# Side-chain substitutions in a minibinder against a Rhizobium histidine kinase

Target, a Rhizobium histidine kinase (possibly a single domain of it): MNVAGTTSILLMEDEIFIAMDVENILHGAGFDRIETVSSCRAAEEWLTANDPDLVVMDIELTDGVARAIARSLRDRHIPFIVYTGAQRKMHPDALSFSEGVWLEKPCEPATLLTEVMRCIRQGPTSIVVDGCRESKKTR

Starting binder: MKYSEETKEALREALRRLIEIIKRNNPGGLSEEDVKEIFEELDKALEDPEPSYEDFYYILRLIRARAKQ

Here is the predicted structure of the unmutated complex.
């Protein structure tokens, strides 16, 4: 059961106010182990030495699109949230991030926390059909 | 401690970029007057002789409140 206090999160965000907002939301929910980087290179270096439970990432950082990082996270079965300022689902690089959960930034704190908890409980990739659709829609 | 002028300008530019994202995603959510107030609050925070993350969290809450009008 657990364990916001022991969950390790990498935040890949190069906009200072967005990074502060996400850190504040996560800290308020008890996540104390947050590493924040603002470039793909810094993320790659950190991921070489560390294995987070979840990554929250923008698609584009100061040094480019984080395609190789998304591929590495998929291959390592580390769940990730794509936290981006645009609807990039149809972007040419969107397939490289398709294993992630997409959220538009900035979003409501409860929305972010819901997806964080879902990713941590379900693990990589998994999306399950539970809860969202069993069906056509209930209205 | 005080922010260098380079740091102040970087923070202003970061706030401009956030506001442009919000305007693109919600074109009517922040008026020009809202944006002016938001930058006035940043300028106050940048002149605070004892800077605190609470100043920036206040700015973020202000943005959320005005974008939800």
């Amino acid at each position: 059961m657990n364990v916001a206090g022991t969950t390790s999160i990498l935040l890949m965000e190069d906009e200072i106010f967005i990074a502060m907002d996400v850190e504040n939301i996560l800290h308020g929910a008890g996540f104390d182990r947050i590493e924040t980087v603002s470039s793909c290179r810094a993320a790659e270096e950190w991921l070489t030495a560390n294995d987070p439970d979840l990554v929250v990432m923008d698609i584009e950082l100061t040094d480019g699109v984080a395609r190789a990082i998304a591929r590495s996270l998929r291959d390592r079965h580390i769940p990730f949230i794509v936290y981006t300022g645009a609807q990039r689902k149809m972007h040419p690089d969107a397939l490289s991030f398709s294993e992630g959960v997409w959220l538009e930034k900035p979003c409501e704190p409860a929305t972010l926390l819901t997806e964080v908890m879902r990713c941590i409980r379900q693990g990589p990739t998994s999306i399950v059909v539970d809860g969202c659709r069993e069906s056509k829609k209930t209205r | 401690m005080k922010y260098s002028e380079e740091t102040k300008e970087a923070l202003r530019e970061a706030l401009r970029r956030l506001i442009e994202i919000i305007k693109r995603n919600n074109p009517g959510g922040l008026s020009e007057e809202d944006v002016k107030e938001i930058f006035e609050e940043l300028d106050k925070a940048l002149e605070d002789p004892e800077p605190s993350y609470e100043d920036f969290y206040y700015i973020l809450r202000l943005i959320r409140a005005r974008a939800k009008q």

The site combines a hydrophobic patch with several acidic side chains. One target helix presents I16, F17, I18, M20, D21 and N24, with E15 just before it. Nearby, the target's P106, C107 and E108 form a loop leading into P109. Binder helix 1 lies against the target's F17, I18 and P106, while binder helix 3 covers F17, M20 and D21.

All structures and binding effects described here are computational predictions, and none has been measured. Each step makes a substitution in the incumbent, the best design so far, and is compared with it.

## Helix 1 and the edges of the site

Step 1 is N25->L, at a helix 1 position where the binder's asparagine only grazes the target's G85, E104 and K105. Predicted affinity is lower, and the starting design stays. The variant cannot be placed on the target with confidence, so its contacts offer no explanation.

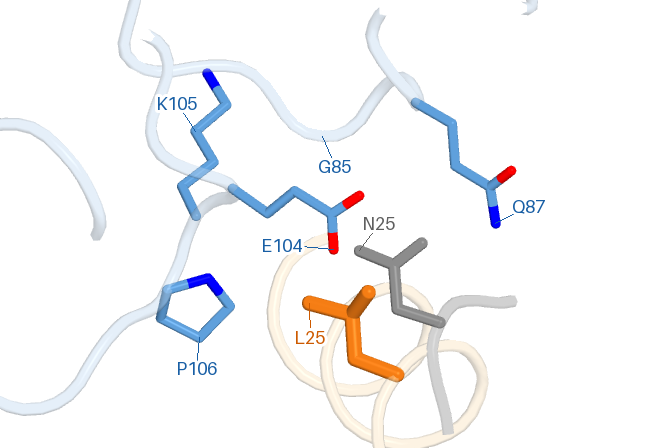
The binder's N25->L near target G85, Q87, E104, K105 and P106, with the old side chain gray, the new one orange and target residues blue. Here and below, any dashes link polar atoms that lie close in one sampled model; the text follows the consensus of the predictions, so the two can differ.

In step 2, A14->R replaces a small binder side chain resting on the target's F17. The substitution lowers predicted affinity and is dropped. Again no reliable binding mode emerges. A long, charged side chain may be hard to accommodate in this version of the interface, although that is conjecture.

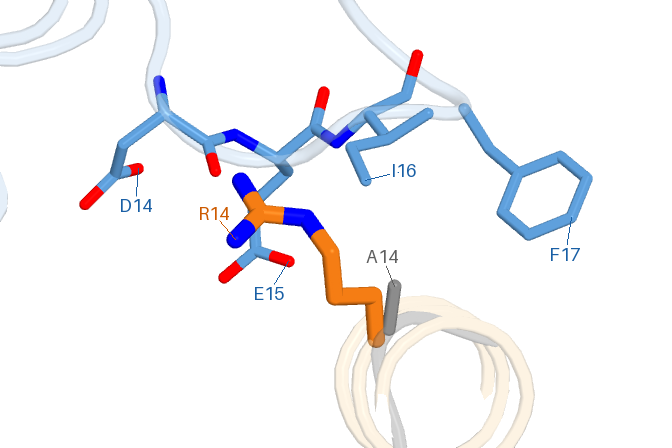
A14->R, superimposed on the earlier design's pose, beside target D14, E15, I16 and F17.

Step 3, R24->K, changes a binder arginine that hydrogen-bonds to the backbone of the target's G85. Predicted affinity is essentially unchanged, so the incumbent stands. The lysine lacks that bond and merely brushes the target's Q87, suggesting that the bond contributes little.

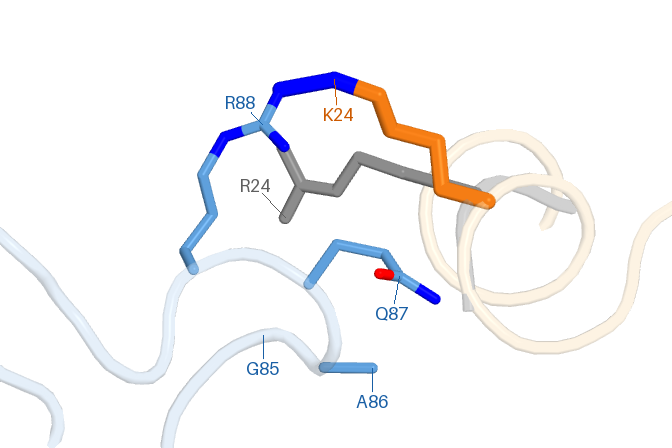
R24->K with target G85, A86, Q87 and R88.

Step 4 makes R24->S at the same arginine and its bond to target G85, this time removing both length and charge. There is no clear shift in predicted affinity, and arginine remains. Serine also makes only glancing contact with target Q87. Since a long cation and a small neutral residue serve equally well, the position is probably peripheral.

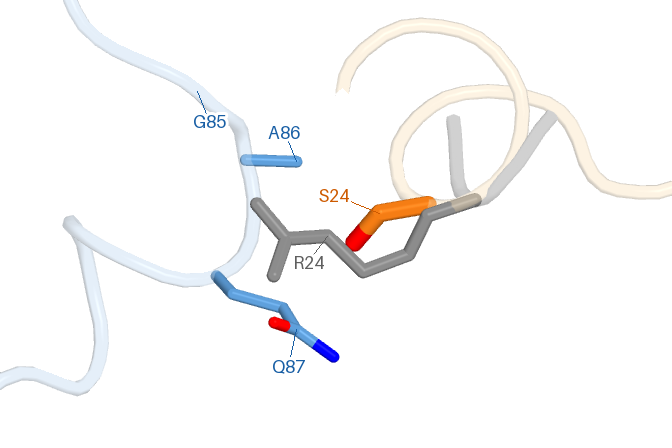
R24->S with target G85, A86 and Q87.

## The hydrophobic patch and its neighboring loop

The binder's L15 packs against the target's F17, and step 5 tests L15->Y. Predicted affinity falls, and leucine is retained. The modelled complex is too uncertain to interpret, but the larger ring and its hydroxyl may fit poorly in a nonpolar space suited to leucine.

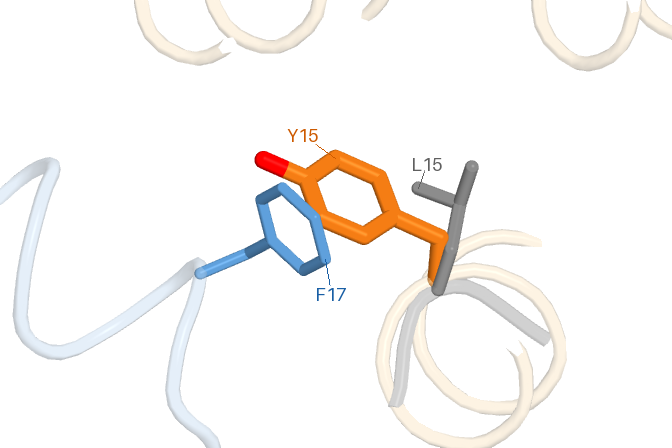
L15->Y, superimposed on the earlier design's pose, beside target F17.

Step 6 introduces L18->F, one turn further along helix 1, where the binder's leucine touches the target's I18 and P106. Predicted affinity is much higher, and the variant becomes the incumbent. Phenylalanine keeps both contacts and also reaches target F17 and D21. Elsewhere, binder I21 now packs on target P106, and binder Y57 hydrogen-bonds to target E23. The broad ring probably fills space that leucine left open, helping both binder helices settle against the target.

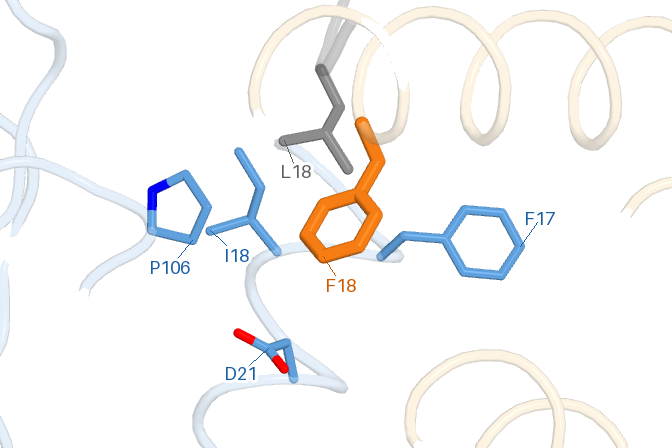
L18->F among target F17, I18, D21 and P106.

With step 7, A14->G removes the binder methyl group that lies on the target's F17. The result is lower predicted affinity, so alanine stays. Glycine scarcely touches target I16 and F17, and the bond from binder Y57 to target E23 disappears. Lost packing and glycine's low helix propensity could both contribute.

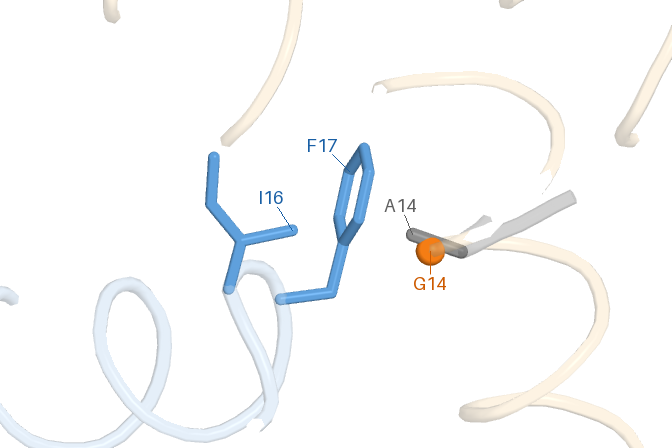
A14->G beside target I16 and F17.

Step 8, N26->Y, alters a loop residue just after binder helix 1 that has no persistent contact with the target. Predicted affinity rises, and the tyrosine is carried forward. It packs against the target's E108 and hydrogen-bonds to it. Binder N25 also gains packing on target P106, while binder R61 and the backbone of binder Y57 form hydrogen bonds with target N24. Tyrosine seems to provide the reach that asparagine lacked, anchoring the edge of the interface with both a ring and a polar tip.

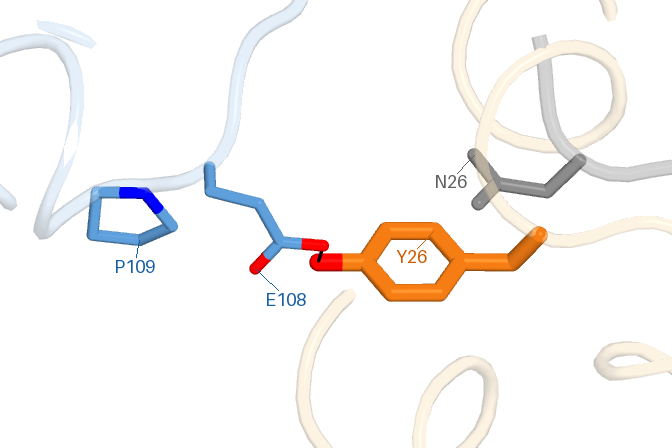
N26->Y beside target E108 and P109.

Step 9 returns to the binder alanine on target F17 with A14->Q. This variant has lower predicted affinity and is set aside. Glutamine packs on target E15 and F17 and bonds to the backbone of target I16, which binder Y53 now touches too. However, binder L11 loses its packing on target I16 and F17, and the backbone bond from binder Y57 to target N24 is lost. The new contacts apparently fail to repay those they displace.

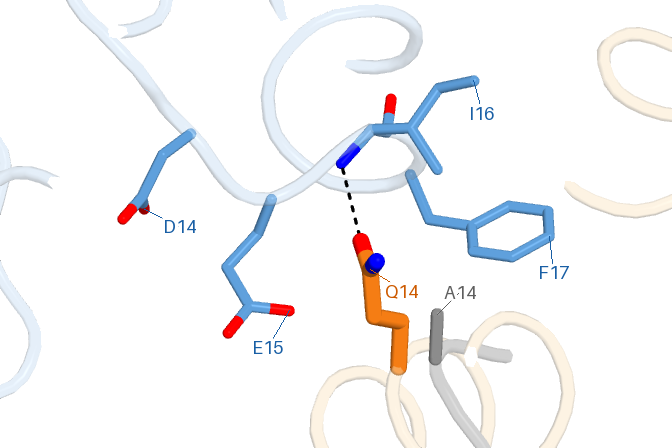
A14->Q with target D14, E15, I16 and F17.

In step 10, F18->Y adds a hydroxyl to the binder ring that sits against the target's F17, I18 and D21. Predicted affinity is lower, and phenylalanine is kept. Tyrosine preserves the packing and hydrogen-bonds to target D21, and binder K68 gains a salt bridge to target E108. Yet binder Y57 and R61 lose their bonds to target N24, and binder R64 no longer packs on D21. The hydroxyl may disturb the seating of helix 3, and the cost of stripping away its water may offset its new bond.

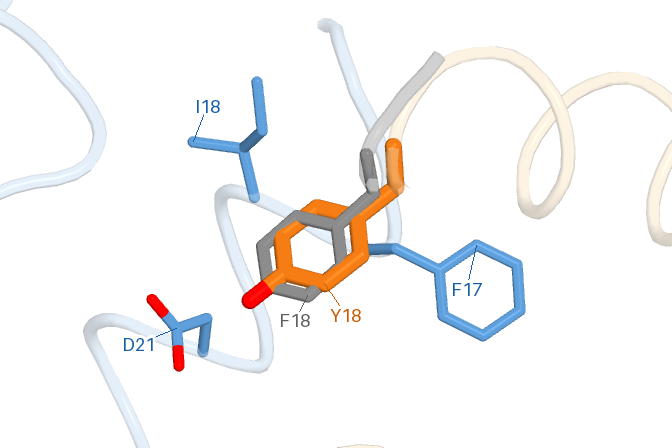
F18->Y among target F17, I18 and D21.

Step 11 moves to binder helix 3 with F56->D, replacing a ring that packs on the target's F17 and M20. Predicted affinity is much lower, and the incumbent is unchanged. No dependable arrangement of the complex is found. Aspartate presumably removes substantial hydrophobic contact while placing a negative charge against nonpolar residues, on an already acidic face.

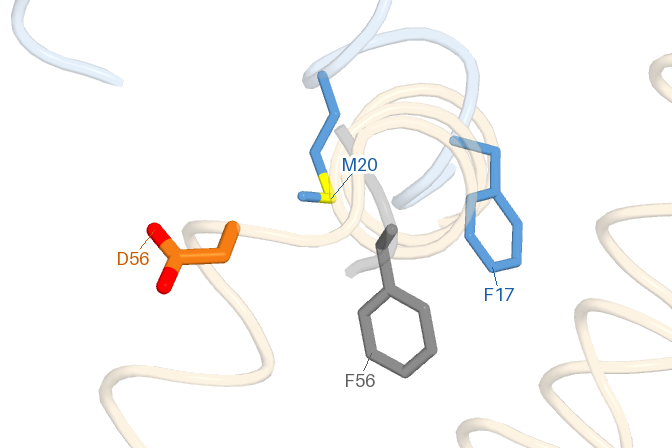
F56->D, superimposed on the earlier design's pose, beside target F17 and M20.

## The target's P106 loop and the binder's periphery

Step 12 repeats N25->L, now in a binder containing F18 and Y26. Here the asparagine packs on the target's P106 and hydrogen-bonds to its backbone. Predicted affinity is higher, making this the new incumbent. Leucine gives up the bond but packs on both P106 and C107 of the target. The contrast with step 1 suggests that the intervening substitutions have seated position 25 against the loop, where a larger side chain now has a surface to cover.

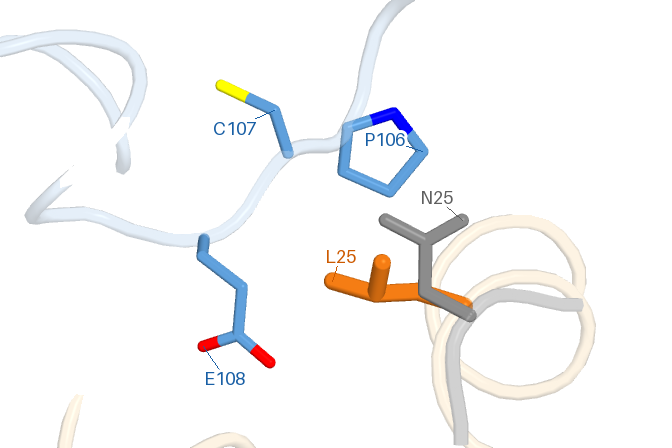
N25->L against target P106, C107 and E108.

Step 13, M1->G, changes the binder's first residue, which has no lasting contact with the target. Predicted affinity stays about the same, and methionine remains. Glycine makes no lasting contact either, as expected for a terminus away from the site.

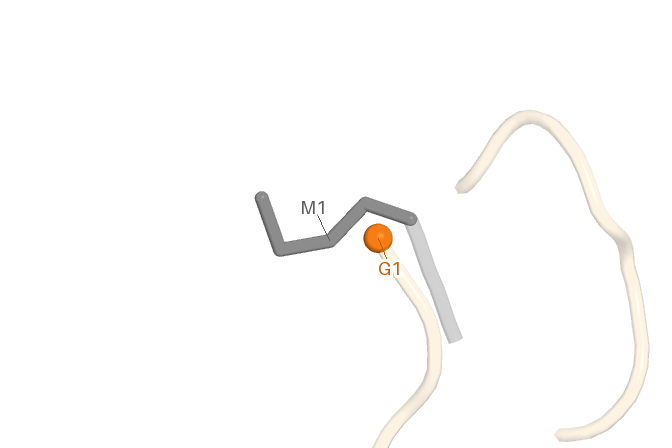
M1->G, with no target residue near enough to be drawn.

Step 14 applies L25->H to the binder leucine lying on target P106 and C107. Predicted affinity is comparable, so leucine stays. Histidine retains the packing on P106 and trades the C107 contact for a hydrogen bond to target E108, while binder R61 stops packing on target N24. These changes appear to balance, implying that position 25 need not be strictly hydrophobic.

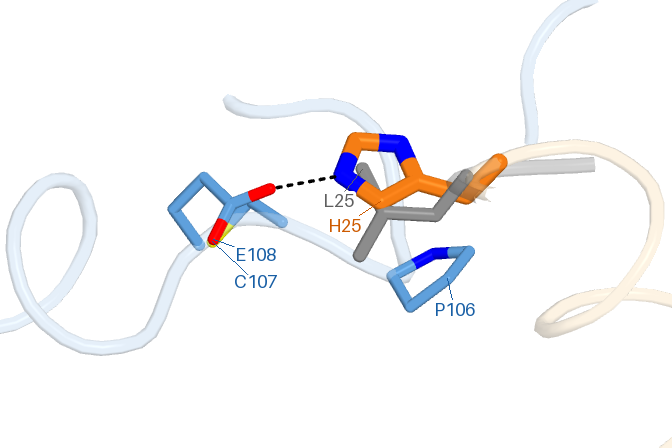
L25->H against target P106, C107 and E108.

## The margins near target E15 and M20

In step 15, A14->R is tried on the present incumbent, whose alanine still rests on the target's F17. Predicted affinity hardly changes, and the substitution is not adopted. Arginine packs on F17 and forms a salt bridge with target E15. Unlike the starting design in step 2, this binder tolerates it, perhaps because the rest of the interface holds its position better. The salt bridge may only just offset the cost of ordering a long, flexible side chain.

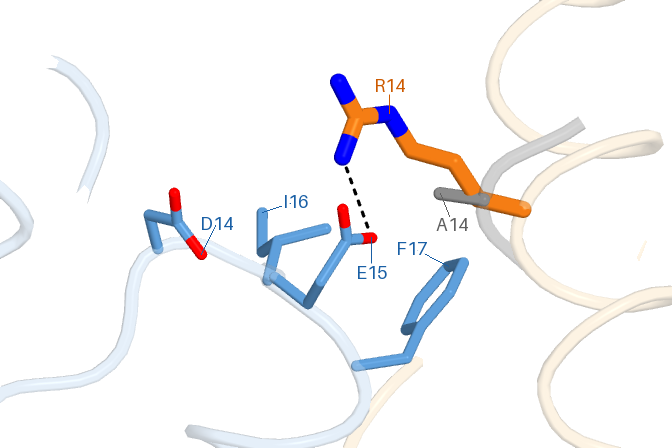
A14->R with target D14, E15, I16 and F17.

Step 16 is Y53->A, in binder helix 3. This tyrosine packed on the target's M20 in the starting design but only skims it in the incumbent. Predicted affinity holds level, and tyrosine is retained. Alanine touches M20 just as lightly, so the ring probably adds little at this stage.

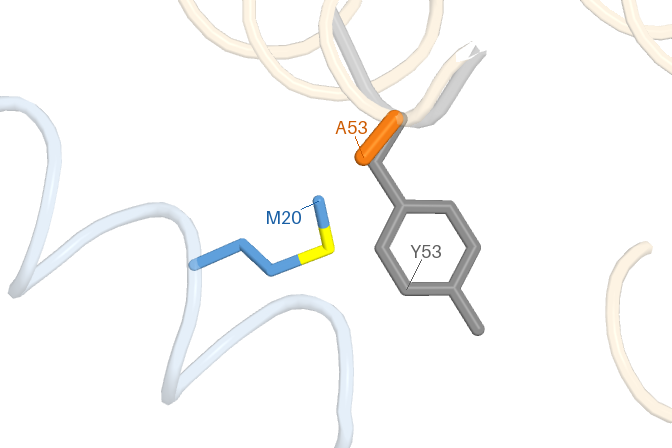
Y53->A beside target M20.

## The resulting interface

The best design comes from step 12 and carries L18->F + N25->L + N26->Y. Its predicted affinity is much higher than that of the starting binder, and its interface is modelled with confidence.

Final binder: MKYSEETKEALREALRRFIEIIKRLYPGGLSEEDVKEIFEELDKALEDPEPSYEDFYYILRLIRARAKQ

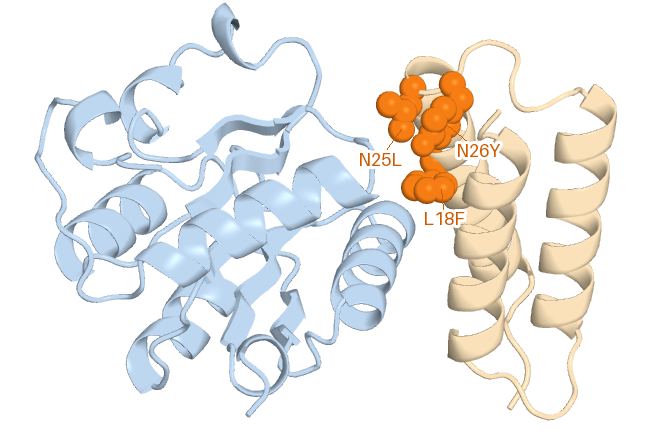
The whole final complex, with the target pale blue, the binder pale orange and the side chains that differ from the start as orange spheres.

The predictions favor close, nonpolar coverage of the target's F17, I18 and M20. Binder position 18 does best with phenylalanine, ahead of both leucine and tyrosine. Leucine is preferred to tyrosine at 15, and phenylalanine strongly to aspartate at 56. Alanine is the most dependable choice at 14, with arginine matching it only in the improved binder. Binder L11 and L60 complete this patch, although neither was varied.

At the target's P106 to E108 loop, the predictions favor tyrosine at binder position 26 and, once F18 and Y26 are present, leucine or histidine at 25. Binder I21 and I22 add packing on P106. Polar contacts surround the core: binder R17 pairs with target E15, R64 with target D21, Y57 with target E23 and N24, and R61 with target N24. These roles rest on modelled contacts alone. Binder positions 1, 24 and 53 tolerate the substitutions tried.

The predictions disfavor charge at binder position 56, an added hydroxyl at 18, tyrosine at 15, and glycine or glutamine at 14. More generally, they argue against gaining a hydrogen bond at the expense of established contacts around the hydrophobic patch.